A nanobody against ribosome-binding factor A

The binder covers a surface of Oenococcus oeni ribosome-binding factor A that includes a charged helix near the N terminus, part of a β-sheet, and a C-terminal helix lined with isoleucine and leucine. It is a nanobody of 125 residues, and it reaches this surface with its three CDR loops and part of its framework. The structures and all effects on binding described here are computed predictions, and none is measured.

Target sequence: MPKHAKSARLLRVEGTIQREISEILVKEVSDPRLKDVTITGIDMTPDFSIAYVYWTIYSDLASSGEKADAGLQAAKGLIKRQLARKMTTFKIPDLIFKRDTAIEYGDHIEQLIAKLNHESK

Starting binder: QVQLVESGGGLVQAGGSLRLSCAASGFTDFINIMAWFRRAPGKEREFVAAIVLVHGRTYYADSVKGRFTISRDHAKNTVSLQMNSLRPEDTAVYYCAAIRINYNGRDGGSEEVYWGQGTRVTVSA

Numbering is sequential along each chain and follows no antibody scheme. Every mutation is in the binder.

Step 1. H55F+Y103R is applied to the starting design. In CDR2, H55 rests against target Y58. In CDR3, Y103 contacts target T40, G41 and Y54 and hydrogen-bonds to D100. The variant scores above the start and becomes the running best. F55 spreads over target T56, Y58, I103 and E104, while R103 keeps target Y54, hydrogen-bonds to the T40 backbone and forms a salt bridge with D100. Wider packing and charge pairing may both help, but their effects are not separated.

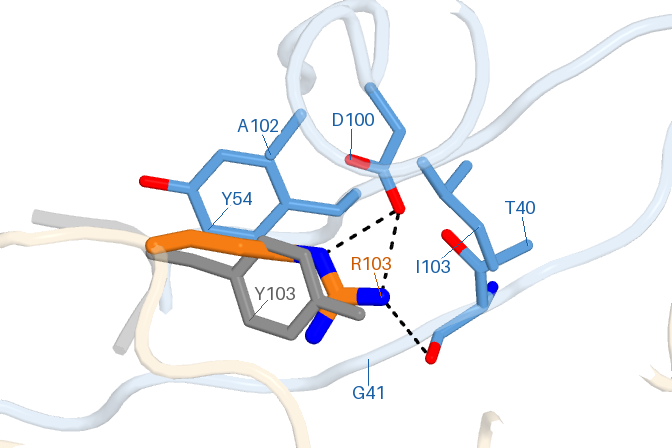
Y103R, with the old side chain gray, the new one orange, and target residues including T40, Y54 and D100 blue. These views use one predicted model apiece and draw its polar contacts as dashes; the description keeps to bonds found in a majority of the models.

Step 2. D29N+F55A alters a CDR1 aspartate that pairs with target R19 and bonds through its backbone to Q18, along with the ring lying on target T56, Y58, I103 and E104. The result is inferior by the score and is dropped. N29 only grazes target G15, Q18 and R19, and A55 hardly reaches Y58. Both sites give up contacts, so either could account for the decline.

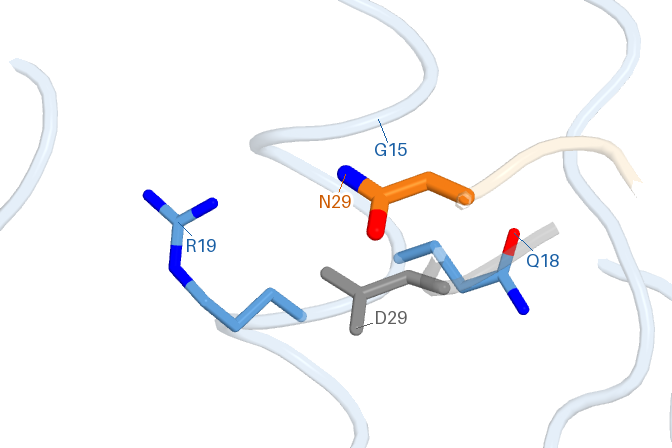
D29N beside target G15, Q18 and R19.

Step 3. F55H+Y59I changes two CDR2 rings: F55, on the patch around target Y58, and Y59, on target I109, E110 and I113. It scores below the running best. H55 retains only target Y58, I59 loses E110, and binder V52, V54 and I101 all lose their packing against target I103. Thinner hydrophobic coverage is a likely cause.

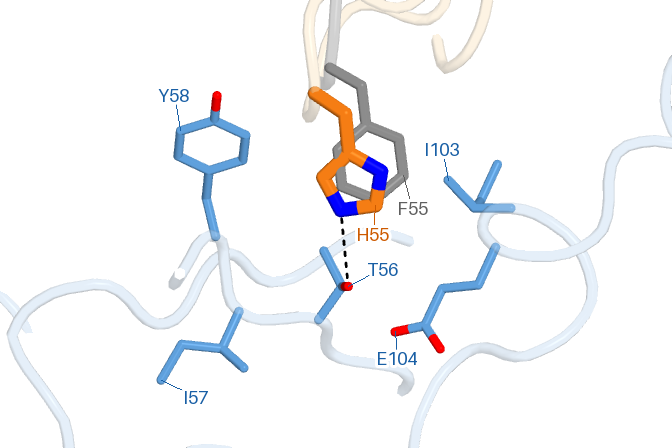
F55H among target T56, Y58, I103 and E104.

Step 4. D29E+F55Y lengthens the acid paired with target R19 and adds a hydroxyl to the ring beside target T56 and Y58. The running best remains superior by the score. E29 preserves the salt bridge, and Y55 hydrogen-bonds to target T56 but loses E104. Binder N32, V52 and I101 also slip off target I103, which suggests that the new bond does not repay the lost packing.

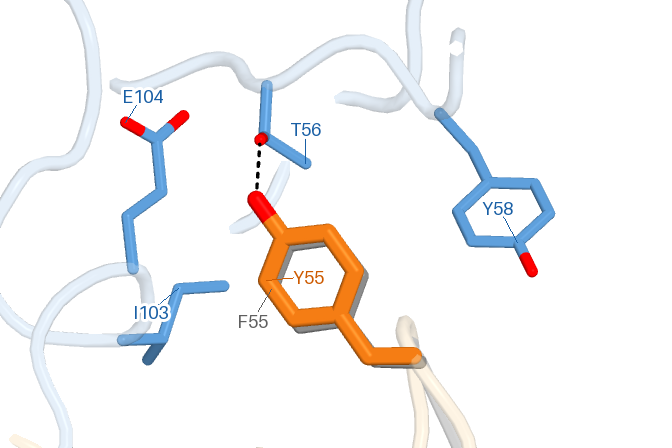
F55Y with target T56, Y58, I103 and E104.

Step 5. F55Q+R103I puts an amide in place of the ring on target Y58, and a branched hydrocarbon in place of the arginine bonded to target T40 and D100. This variant scores far below the running best. The prediction cannot place the binder reliably, so no new contacts can be described. Disturbing a packing site and a charge pair together plausibly removes too much support.

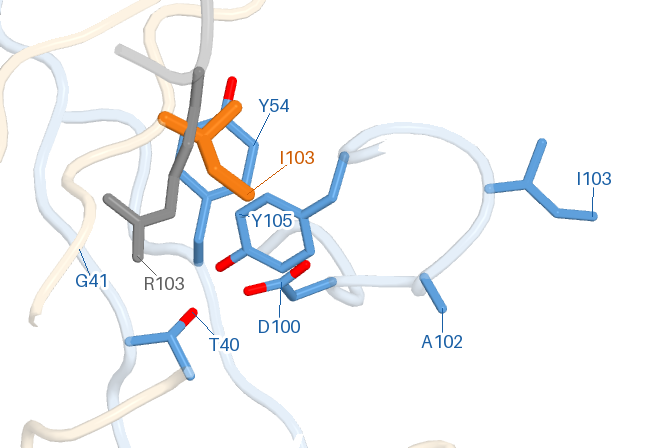
R103I, with target T40, G41, Y54 and D100 among the residues drawn.

Step 6. F27H+R103K replaces a CDR1 ring lying against target R12 and the arginine that engages target T40, Y54 and D100. By the score, the pair is inferior and is set aside. H27 only brushes target R19. K103 still pairs with target D100 but lacks the bond to the T40 backbone. Positive charge alone may be insufficient here, though the loss of F27 could equally explain the result.

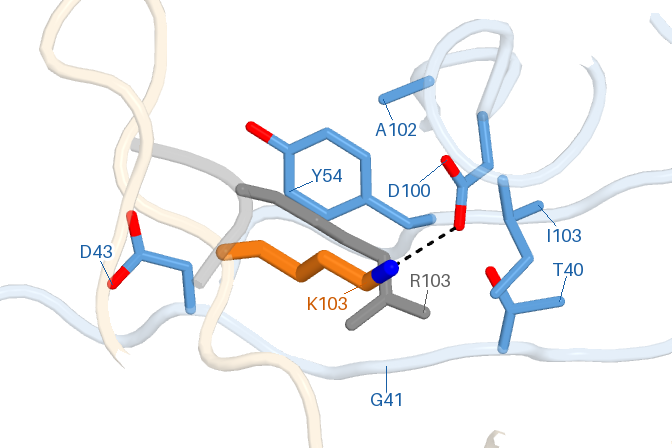
R103K near target T40, G41, Y54 and D100.

Step 7. D29F, on its own, exchanges the acid paired with target R19 for an aromatic ring. It scores above the running best and takes its place. F29 keeps the backbone hydrogen bond to target Q18 and lies against both Q18 and R19. Elsewhere, binder R45 gains a salt bridge with target E119, and binder I99 meets target L112. Glutamine and arginine have nonpolar stems, and covering them may be worth more than an exposed salt bridge.

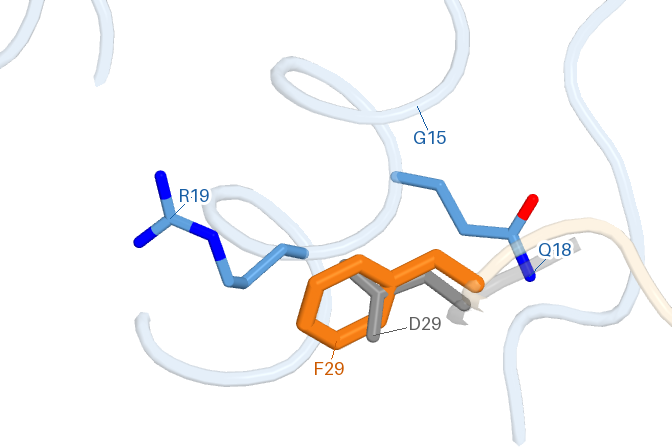
D29F alongside target G15, Q18 and R19.

Step 8. F29E+R100M replaces the ring on target Q18 and R19 and a CDR3 arginine that pairs with target E14, bonds to the I42 backbone and sits near the like-charged K6. The combination is inferior by the score. E29 restores the salt bridge to target R19, but M100 finds no lasting partner. Any relief from repulsion seems outweighed by losing the ring, the arginine's bonds, or both.

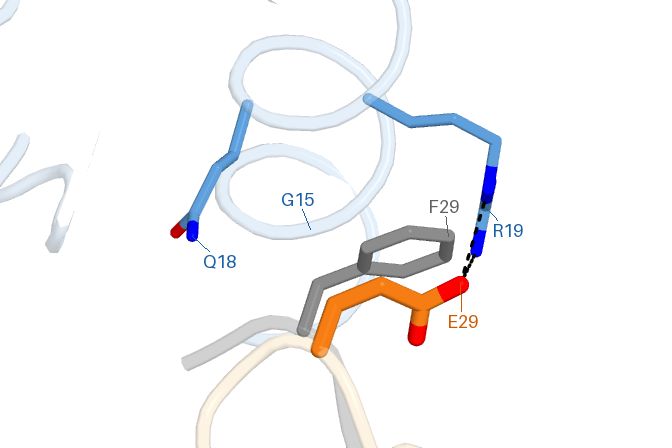
F29E next to target G15, Q18 and R19.

Step 9. F29E+F55N puts polar side chains where phenylalanines cover target Q18 and R19 and the patch around target Y58. The running best scores above this variant and stays. E29 again pairs with target R19, while N55 contacts only Y58. The outcome fits a preference for nonpolar rings at both sites, without showing which matters more.

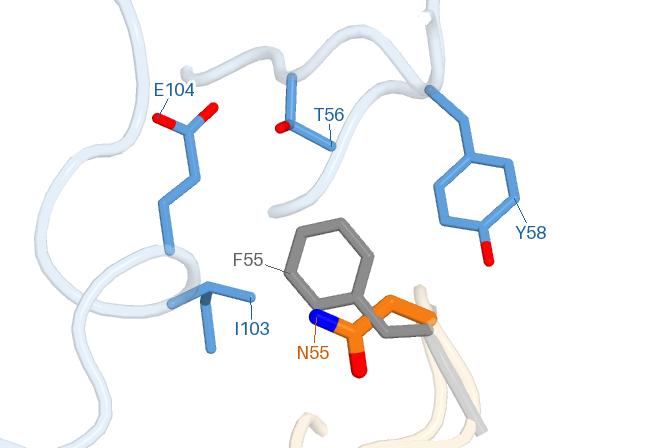
F55N with target T56, Y58, I103 and E104.

Step 10. V54I+N104L enlarges a CDR2 valine on target T38, T40 and I103 and replaces a CDR3 asparagine that skims target D43. It scores below the running best. L104 gains packing on target D43 and Y52 and a backbone hydrogen bond to D43. However, binder I54 and I101 lose target I103, and binder R100 loses its bond to the target I42 backbone. The new side chains may shift loops that were already well seated.

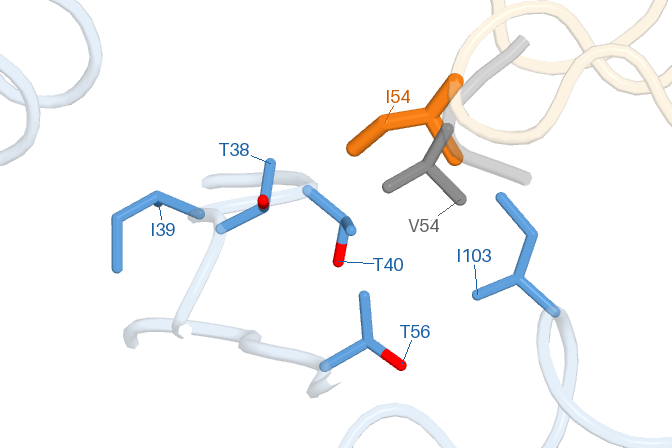
V54I beside target T38, T40, T56 and I103.

Step 11. N102H+N104D changes two CDR3 asparagines, the first without a stable target partner and the second lightly touching target D43. The variant is inferior by the score and is not kept. H102 scarcely reaches target L11, and D104 brings a negative charge close to target D43. Repulsion is a reasonable explanation, perhaps compounded by binder R100 again losing its bond to target I42.

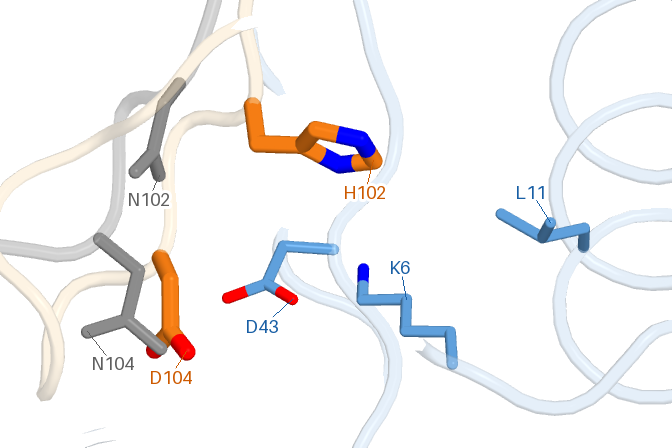
N102H+N104D with target K6, L11 and D43.

Step 12. F30S+N32P acts on CDR1, where F30 grazes target L11 and Q18, and N32 bonds to the target T40 backbone and contacts I103. The design scores far below the running best. S30 and P32 make only faint contacts, and binder F27 leaves target R12. Proline cannot supply asparagine's hydrogen bond and restricts the backbone, so it may distort the loop, although F30S may contribute too.

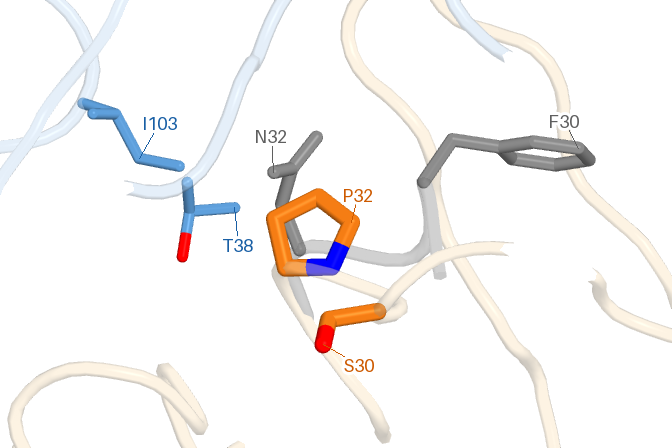
F30S+N32P near target T38 and I103, with the old binder laid onto the new pose.

Step 13. I33L+E112Y reshapes a CDR1 side chain on target I109 and replaces a CDR3 glutamate that hardly meets target L11. This pair is superior by the score and is carried forward. L33 keeps target I109, Y112 settles against L11, and binder F27 adds target G15, while binder R45 loses its salt bridge to target E119. A ring probably suits the leucine better than a carboxylate does, but neither mutation is tested alone.

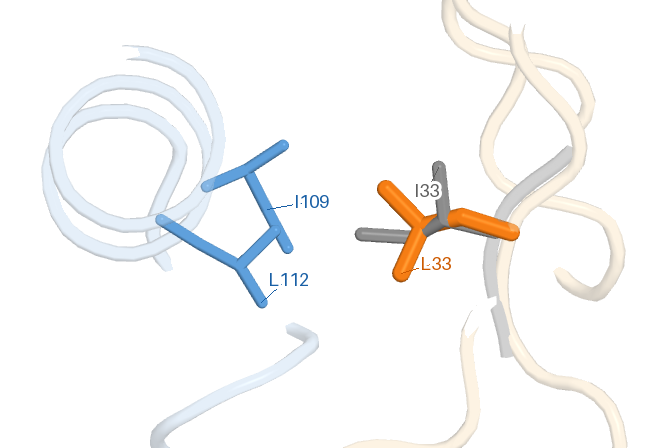
I33L beside target I109 and L112.

Step 14. F30V+E111A shrinks a CDR1 ring in marginal contact with target G15 and Q18 and a CDR3 glutamate resting on target L112. The variant scores far above the running best and replaces it. V30 remains marginal, and A111 only brushes target M1, P2, L112 and L116, so their own contacts do not explain the gain. Elsewhere, binder R100 meets target L11, binder N102 meets target P2, and binder D107 bonds to the target K3 backbone. Less bulk or charge may let CDR3 and the target's N-terminal tail settle together.

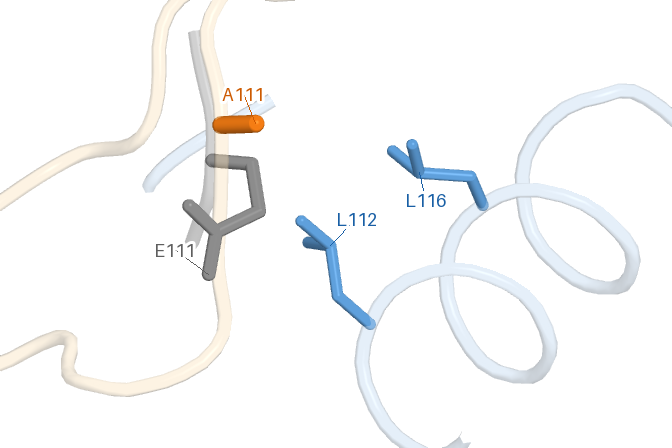
E111A near target L112 and L116.

Step 15. R106G+Y112T alters two CDR3 residues. R106 lies against target H4 and hydrogen-bonds to it, and Y112 covers target P2, A5 and L11 while bonding to the K6 backbone. The result is inferior by the score, and the running best stands. Neither new residue holds a persistent contact, and binder N102 and D107 also lose contacts with the tail. One or both large side chains probably help hold that segment in place.

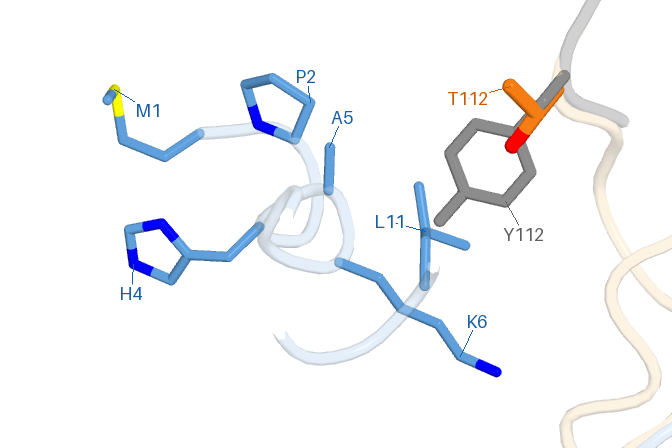
Y112T among target P2, H4, A5, K6 and L11.

The best design overall comes from step 14. It carries D29F+F30V+I33L+H55F+Y103R+E111A+E112Y and scores far above the start, and its interface is predicted with confidence.

Final binder: QVQLVESGGGLVQAGGSLRLSCAASGFTFVINLMAWFRRAPGKEREFVAAIVLVFGRTYYADSVKGRFTISRDHAKNTVSLQMNSLRPEDTAVYYCAAIRINRNGRDGGSAYVYWGQGTRVTVSA

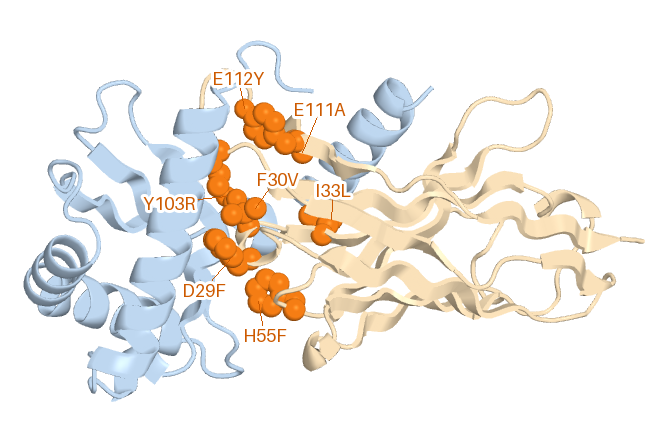
The whole final complex, with the target pale blue, the binder pale orange, and side chains that differ from the start as orange spheres.

The predictions favor a binder that covers the target's C-terminal helix with nonpolar and aromatic side chains. Binder L33, V52, Y59, I99, I101 and V113 do this together with framework F37 and F47. Beside them, valine at binder position 54 and phenylalanine at 55 bridge the sheet and target I103. On the target's first helix, phenylalanine is favored at binder position 29, the only gain traced to a single mutation, and F27 is retained nearby.

The favored polar residues have specific partners: binder N32 with the target T40 backbone, binder R103 with that backbone and target D100, and binder R100 with target E14. Binder R106, D107 and Y112 engage the target's tail, in a design with small side chains at binder positions 30 and 111.

What to avoid is less certain, because it is inferred from paired mutations. In the binder, the predictions disfavor smaller or more polar residues at 55, replacing arginine at 100 or 103, extra bulk at 54, an acid at 104, proline at 32, and trimming the side chains at 106 and 112 that meet the target's tail.